Q: The target is a VOC domain-containing protein from Sordariomycetes, a class of fungi, and the binder is a minibinder of 71 residues. What kind of protein is this, and where does the binder sit?
Target sequence: MHLVHDQRSVDMLEIPLPRGPVNYPTEKNRSAGKSQRFTKRPAPVHKLGHFGVRTTGFANAHEFYCSRFNFFASDILHDAENIDRTVFYRLNRGEEEVDHHVFFAEGPSYKIHHSSFETHDFDTQVLGHDWLREKGHKNCWGVGRHILGSQIFDYWFDPSGFIFEHYVDGDLLTADEPTHRSQAGPGRIHVWGPEVPSSFLE
Starting binder sequence: GEEEEFRENLRQLEEFARAMFRQVEEKASKLDSEASRAAARAFARMMLRFFFSEMMGEELFEKFEKEVFGN

In silico complex, binder last:
């Protein structure tokens, strides 16, 4: 598996503080003469972030997980026939702000769709993208920005064919955020970036 | 009652975990070295711990893990 197999290449996981300041047209946050320098290298992984899973009998699975476990639905996607097919869960931790925890989508069997790892920031993620491409790894889908949760995403295939994701800048929610429901479809799952490939949708 | 529902919940979670590990075993068998296959399995166990431990707590997860994976 790429991340396990190539973990040695990311043993430089210390992330400097403070975070690199960003200049905007009307707000210059870097001092004059303090030039940024960047190195193309594997994206530094901060943590295991979340999972994507295919499940059978979506309605029954959704009811099972919501009624018996500490899962709150953040978003539900329905198909053109208005049948729910996908859910994005977060953990209920009251007023604590939490990241996305697990995604379930209907499929013919239970299986792993993707694992997901939070990296450092936009620059280091894109530098890591270029590094993986130059090493000949197979990109699945990325770099882009998700609509539901705002993550800047980058999906890759590991040597076994599992999909892994690097992401940054995802939304956080509290328990009082209501479930949002929307229709799935082309152009409805990412804000910018390449079009979703069929291999991701399988 | 509650004991029967608990057993049913464990059975459904076990079925799910076994299906996921069957997928991992299938994909891991295509890797060229035993070290790579062992690493893939260890990673899959870590991902499942991440997935299940928040749902059931550490004590129950450890019992579940032992029952499913035999240690």
């Amino acid at each position: 598996m790429h991340l396990v197999h190539d973990q040695r290449s990311v043993d430089m996981l210390e992330i400097p503080l403070p975070r690199g300041p960003v200049n905007y047209p009307t707000e210059k946050n870097r001092s004059a003469g303090k030039s940024q320098r960047f190195t193309k290298r594997p994206a530094p992984v901060h943590k295991l972030g979340h999972f994507g899973v295919r499940t059978t009998g979506f309605a029954n699975a959704h009811e099972f997980y919501c009624s018996r476990f500490n899962f709150f639905a953040s978003d539900i996607l329905h198909d053109a026939e208005n049948i729910d097919r996908t859910v994005f869960y977060r953990l209920n931790r009251g007023e604590e702000e939490v990241d996305h925890h697990v995604f379930f989508a209907e499929g013919p069997s239970y299986k792993i769709h993707h694992s997901s790892f939070e990296t450092h920031d936009f620059d280091t993620q894109v530098l890591g993208h270029d590094w993986l491409r130059e090493k000949g790894h197979k990109n699945c889908w990325g770099v882009g920005r998700h609509i539901l949760g705002s993550q800047i995403f980058d999906y890759w295939f590991d040597p076994s064919g599992f999909i892994f994701e690097h992401y940054v800048d995802g939304d956080l929610l509290t328990a009082d955020e209501p479930t949002h429901r929307s229709q799935a479809g082309p152009g409805r799952i990412h804000v910018w970036g390449p079009e979703v490939p069929s291999s991701f949708l399988e | 009652g509650e004991e029967e529902e608990f057993r049913e919940n464990l059975r459904q979670l076990e079925e799910f975990a076994r299906a996921m590990f069957r997928q991992v075993e299938e994909k891991a068998s295509k890797l060229d070295s035993e070290a790579s296959r062992a690493a893939a399995r260890a990673f899959a166990r870590m991902m499942l711990r991440f997935f299940f431990s928040e749902m059931m707590g550490e004590e129950l997860f450890e019992k579940f893990e032992k029952e499913v994976f035999g240690n």

A: VOC proteins are a broad superfamily that includes many metal-dependent enzymes, and this sequence may be one domain of a longer protein. The site is largely greasy and aromatic: strands supply Leu48, Phe51, Val53, Phe71, Val102, Phe104, Ile112 and Phe117, and a helix supplies Phe64 and Tyr65. Polar and charged groups sit among them, including Arg68, Arg93, Tyr110, Lys111, Asp158 and Ser160. The binder lays two helices across this surface. Every structure and outcome here comes from a computer model's prediction; no assay has tested any of it.

Q: Round 1 swaps Q12E and E15R on the binder's helix 1 and A44H on its helix 2. What happens?

A: Predicted affinity is higher, so all three swaps carry forward into a new parent. Gln12 packs on the target's Phe64; Glu12 keeps that and adds a hydrogen bond to Tyr110. Ala44 has no steady target contact, whereas His44 hydrogen-bonds to Asp158 and packs on Phe162. Residue 15 has no steady partner before or after. The binder also shifts on the surface, and its Phe50 loses Gly49, His50 and His101. Plausibly the larger, polar histidine helps, but the swaps came together and none can be credited alone.

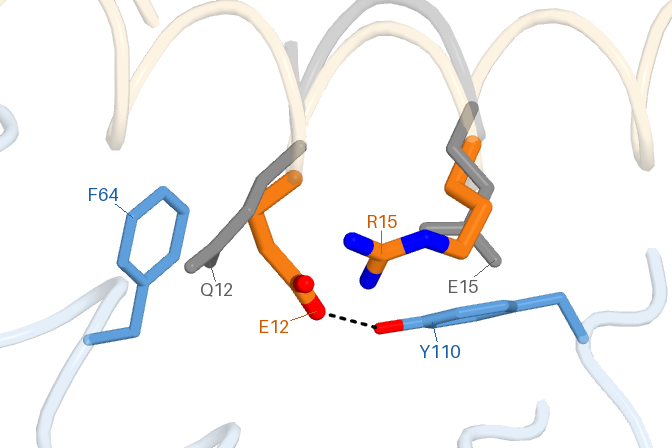
Q12E and E15R beside the target's Phe64 and Tyr110, with old side chains in gray, new ones in orange and target residues in blue. The close-ups each come from a single predicted structure, whose polar contacts are dashed; a bond that most other predictions lack is treated as absent in the text.

Q: Round 2 tries E12N and M20P on helix 1 with A40G on helix 2. How does that compare with the parent?

A: Much lower predicted affinity, and the parent stays. In the parent, Glu12 touches Phe64 and Tyr110, Met20 packs on Tyr110, Lys111 and Ile112, and Ala40 is only marginally near Ser160. With the swaps, the model no longer settles on a placement for the binder, so there are no new contacts to read. Proline tends to disrupt helices, which makes M20P a likely culprit, though the trio isn't separated.

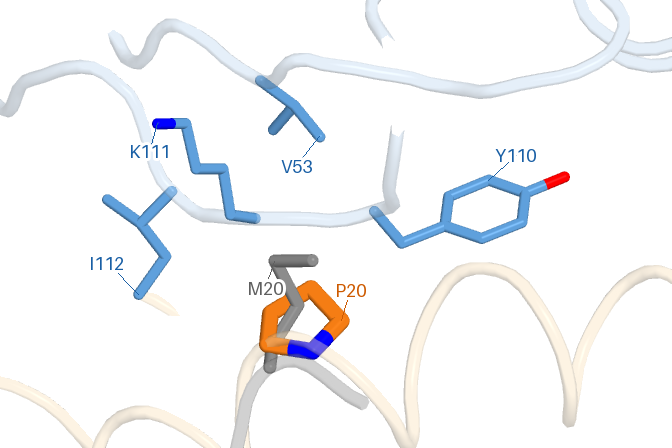
M20P beside the target's Val53, Tyr110, Lys111 and Ile112.

Q: In round 3 the swaps are V24A on helix 1, and M47F and M55K on helix 2. Do they help?

A: No: predicted affinity is lower, and none is kept. Val24 packs on Phe162, a contact Ala24 loses. Phe47 still meets the target's Phe51 but trades Leu48 and Phe117 for Val53 and Ile112. Met55 packs on Tyr65, Phe69 and Phe71; Lys55 keeps only Phe69 and adds Asn70. The binder shifts, and His44 loses both Asp158 and Phe162. Less greasy contact at 24 and 55 may be part of the cost, but the swaps can't be told apart.

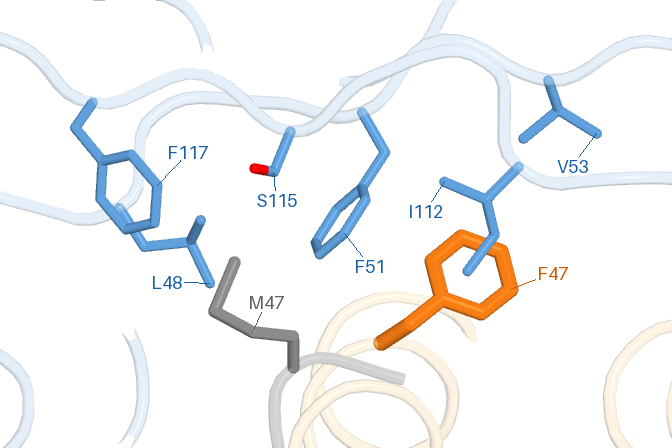
M47F beside the target's Leu48, Phe51, Val53, Ile112, Ser115 and Phe117.

Q: Round 4 is a single swap, E12R, which reverses the charge at that position. What does it do?

A: Predicted affinity is about the same, so the parent is unchanged. Glu12 packs on Phe64 and hydrogen-bonds to Tyr110; Arg12 has only marginal contact with Asn60 and Tyr110. The binder's Phe16 also loses Tyr65. The contacts alone would suggest a loss, so they don't explain the result. Perhaps Glu12's contacts contribute little.

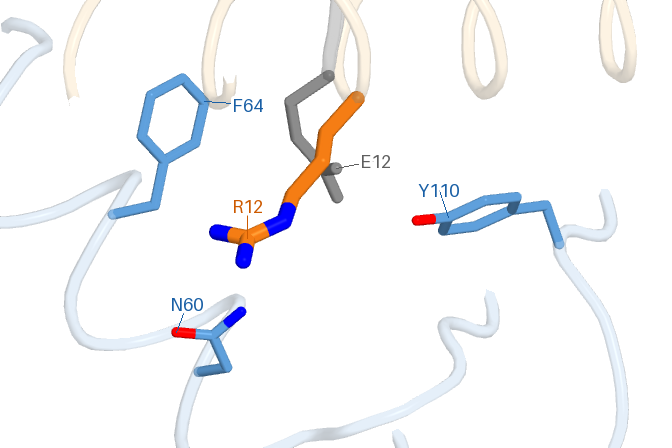
E12R beside the target's Asn60, Phe64 and Tyr110.

Q: Round 5 combines N9H and L13Y on helix 1 with M47E on helix 2. Where does it land?

A: Level with the parent in predicted affinity, so nothing carries forward. His9 keeps Phe64 but loses Asn9's hydrogen bond to Arg68. Tyr13 holds Phe64 and Phe69 and adds Tyr65. Glu47 gives up Leu48, Phe51 and Phe117 for a hydrogen bond to Ser115. The extra aromatic contact at 13 may offset losses elsewhere, but three swaps at once leave that open.

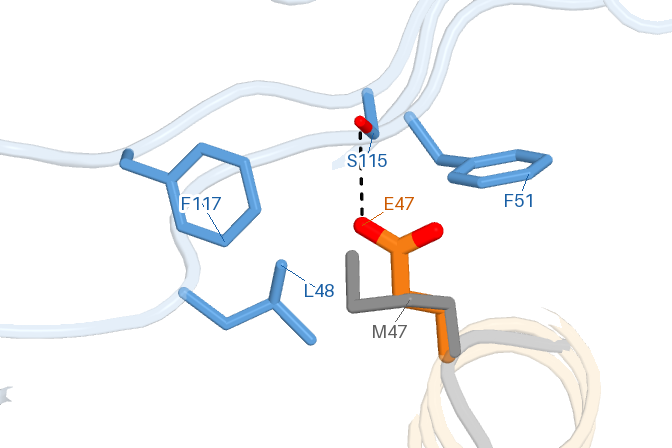
M47E beside the target's Leu48, Phe51, Ser115 and Phe117.

Q: Round 6 swaps only L13M. Does it matter?

A: Hardly: predicted affinity is about the same, and Leu13 stays in the parent. Leucine packs on Phe64 and Phe69; methionine does too, and also reaches Tyr65. Both side chains are greasy and similar in size, which probably explains the small effect.

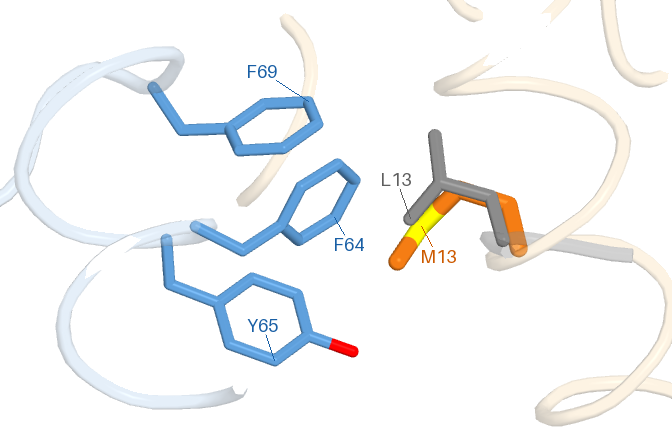
L13M beside the target's Phe64, Tyr65 and Phe69.

Q: Round 7 puts F16M and K27R on helix 1 and M47L on helix 2. What is the outcome?

A: Predicted affinity is higher, and all three swaps join the parent. Phe16 packs on Val53, Tyr65, Phe104 and Tyr110; Met16 keeps just the two tyrosines. Arg27 retains Lys27's packing on Ser160 and Phe162 and adds a hydrogen bond to the backbone of Gly161, despite the like charge of Lys111 nearby. Leu47 keeps the same partners as Met47: Leu48, Phe51 and Phe117. The new hydrogen bond is one possible reason, but no swap is isolated.

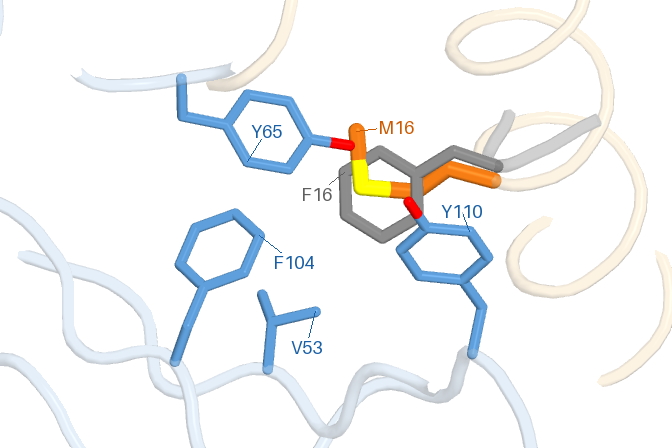
F16M beside the target's Val53, Tyr65, Phe104 and Tyr110.

Q: Round 8 tests E12K and R27H on helix 1 with E54R on helix 2. Is the new parent improved?

A: It isn't; predicted affinity is about the same, and the parent stays. Lys12 has no steady target contact, where Glu12 had Phe64 and Tyr110. His27 still packs on Ser160 and Phe162, adds Gly161, and hydrogen-bonds to the backbone of Ser160 instead of Gly161. Glu54's salt bridge with Arg93 becomes a pair of like charges, though Arg54 still packs on His101. That should be unfavorable, and the contacts don't show clearly what makes up for it.

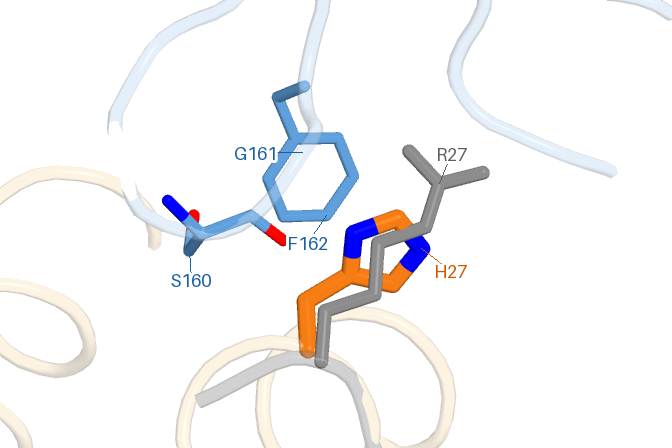
R27H beside the target's Ser160, Gly161 and Phe162.

Q: Round 9 swaps Q23M and R27L on helix 1, plus L31M in the loop between the helices. How does it fare?

A: Far worse: predicted affinity is much lower, and the parent stands. Gln23 packs on Lys111, Ile112 and Phe162 and hydrogen-bonds to the backbone of Ile112. Arg27 hydrogen-bonds to the backbone of Gly161, and Leu31 packs on Pro159. After the swaps the model finds no dependable placement. Neither methionine nor leucine has a polar side chain to replace those two hydrogen bonds, a likely but unisolated reason.

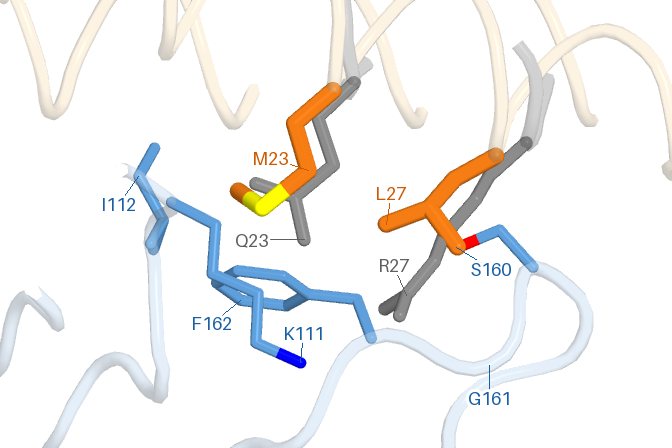
R27L and Q23M beside the target's Lys111, Ile112, Ser160, Gly161 and Phe162.

Q: Round 10 makes N9D and M20A on helix 1 and F51I on helix 2. What do the predictions say?

A: Predicted affinity is much lower, so these swaps are dropped. Asp9 actually gains a salt bridge with Arg68. But Ala20 keeps only Ile112, losing Val53 and Lys111, and Ile51 keeps only the target's Phe51, losing Val53, Val102 and Phe104. Lost bulk at 20 and 51 probably outweighs the gain at 9, though the shares of each are unknown.

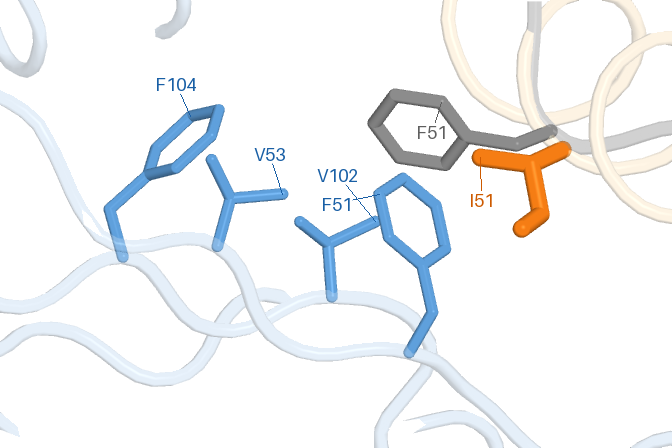
F51I beside the target's Phe51, Val53, Val102 and Phe104.

Q: Round 11 brings E5Q and E12H on helix 1 and A40L on helix 2. Does the parent change?

A: The parent holds, because predicted affinity is lower. Glu5 forms a salt bridge with Arg68, and uncharged Gln5 has only marginal contact there. His12 keeps Glu12's contacts with Phe64 and Tyr110, hydrogen bond included. Leu40 gains packing on Met1, Ser160 and Phe162, while His44 loses its hydrogen bond to Asp158. The missing charge at 5 may matter, but the swaps are tested only together.

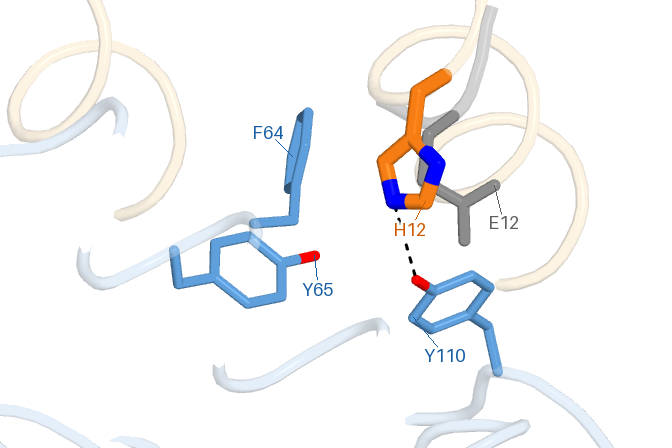
E12H beside the target's Phe64, Tyr65 and Tyr110.

Q: Round 12 stays on helix 1 with E5D, A19M and A28L. What comes of it?

A: A large drop in predicted affinity, so none is adopted. Asp5 keeps the negative charge but has no steady target contact, perhaps because its side chain is shorter. Met19 packs on Tyr110 just as Ala19 does, and residue 28 stays at the margin near Ser160. Glu12 also loses Tyr110. The lost salt bridge may contribute, yet the contacts don't fully account for so large a fall.

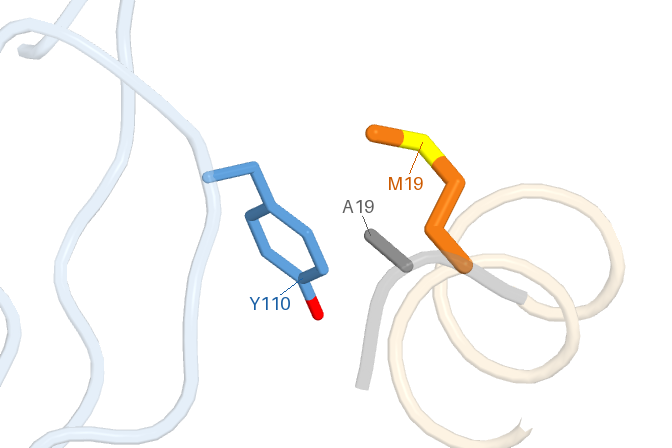
A19M beside the target's Tyr110.

Q: Round 13 swaps Q23W on helix 1 with A40V and L48A on helix 2. And the result?

A: Predicted affinity is much lower, and the parent remains. Gln23 has its packing and its hydrogen bond to the backbone of Ile112, Leu48 packs on Ile112, and Ala40 is only marginally near Ser160. With the swaps, the modelled placement becomes unreliable. Tryptophan is much bulkier than glutamine and may not fit, but Leu48's trimming could also be to blame.

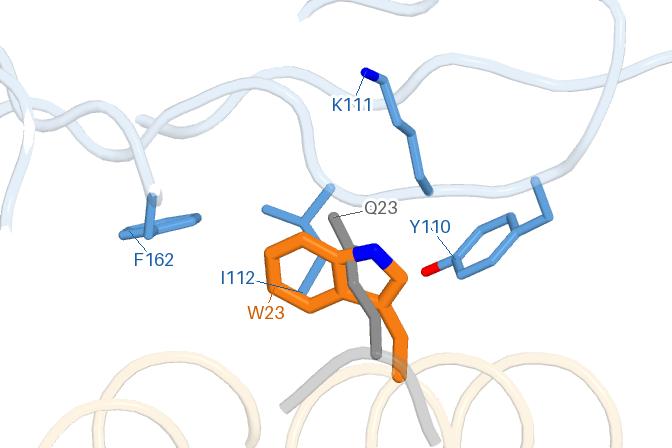
Q23W beside the target's Tyr110, Lys111, Ile112 and Phe162.

Q: Round 14 is F43Y alone, on helix 2. What effect does it have?

A: Next to none: predicted affinity is about the same, and Phe43 stays. Phe43 has only marginal contact with Phe117, while Tyr43 packs on Leu3. Both are aromatic and close in size, so a small effect is unsurprising.

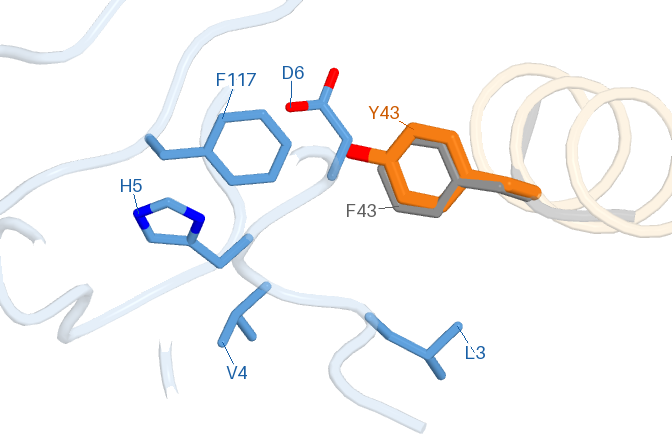
F43Y beside the target's Leu3, Val4, His5, Asp6 and Phe117.

Q: Round 15 is M20E alone, on helix 1. How does a charge do there?

A: Badly: predicted affinity is much lower, and Met20 is retained. Met20 packs on Val53, Lys111 and Ile112; with Glu20 the model has no trustworthy placement. A charged side chain probably suits greasy Val53 and Ile112 poorly, even with Lys111 nearby. Here the swap stands alone, so the drop belongs to it.

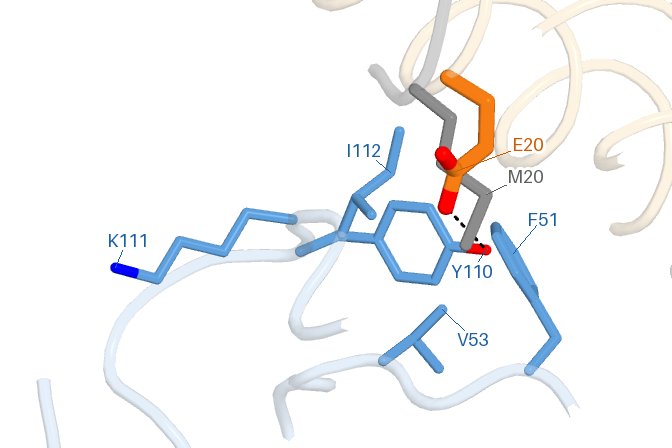
M20E beside the target's Phe51, Val53, Tyr110, Lys111 and Ile112.

Q: Round 16 is N9T alone, on helix 1. What changes?

A: Predicted affinity is higher, and Thr9 enters the parent. Asn9 packs on Phe64 in that parent; Thr9 does too, adds Phe69 and Arg68, and hydrogen-bonds to Arg68. Binder Glu8 also gains a salt bridge with Arg68. Threonine has both a methyl and a hydroxyl group, which plausibly suits a spot between aromatic and charged neighbors.

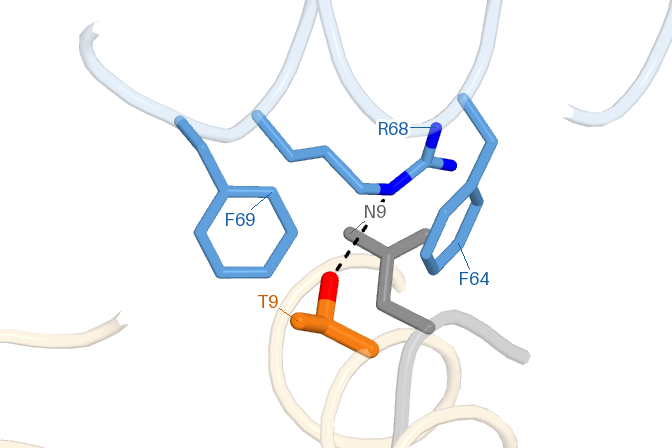
N9T beside the target's Phe64, Arg68 and Phe69.

Q: Which design is best overall, and how does it compare with the start?

A: It is the round 16 design, with N9T + Q12E + E15R + F16M + K27R + A44H + M47L. Its predicted affinity is much higher than the starting design's, and its modelled interface is confident.
Final binder sequence: GEEEEFRETLRELERMARAMFRQVEERASKLDSEASRAAARAFHRMLLRFFFSEMMGEELFEKFEKEVFGN

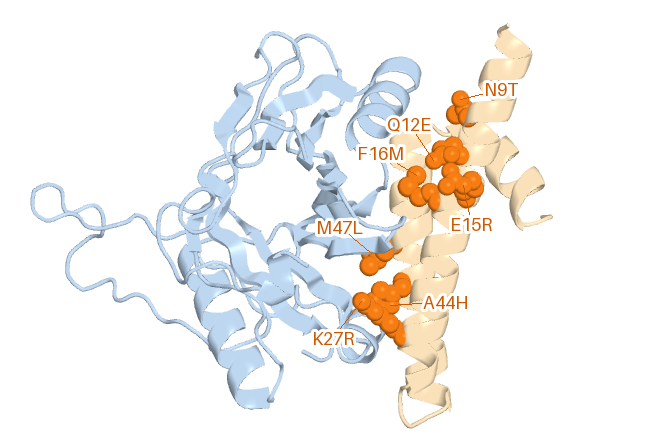
The whole final complex, with the target in pale blue, the binder in pale orange and the side chains that differ from the start as orange spheres.

Q: So what does this target want from a binder?

A: The predictions favor a greasy center with polar contacts around it. Position 20 has the clearest demand: keep methionine against Val53 and Ile112, and avoid charge. Alanine and proline there also came with large drops, though in company. Phe51 on the binder looks worth keeping for its broad aromatic packing, and Val24 and Met55 probably want to stay greasy.

At the Arg68 end, threonine at 9 is favored on its own evidence. Glu5 is best kept, since both replacements came with losses, though never alone. Gln23 likewise seems to need both its size and its hydrogen bond to the backbone of Ile112. At 27, arginine or histidine can hydrogen-bond to the backbone of the 160–161 stretch, while leucine came with a large drop, again in company.

Other positions are forgiving. Position 12 accepts arginine with no predicted change, leucine and methionine are interchangeable at 13, and so are phenylalanine and tyrosine at 43. His44 and Leu47 arrived in groups that improved the prediction, so they are reasonable choices rather than proven ones.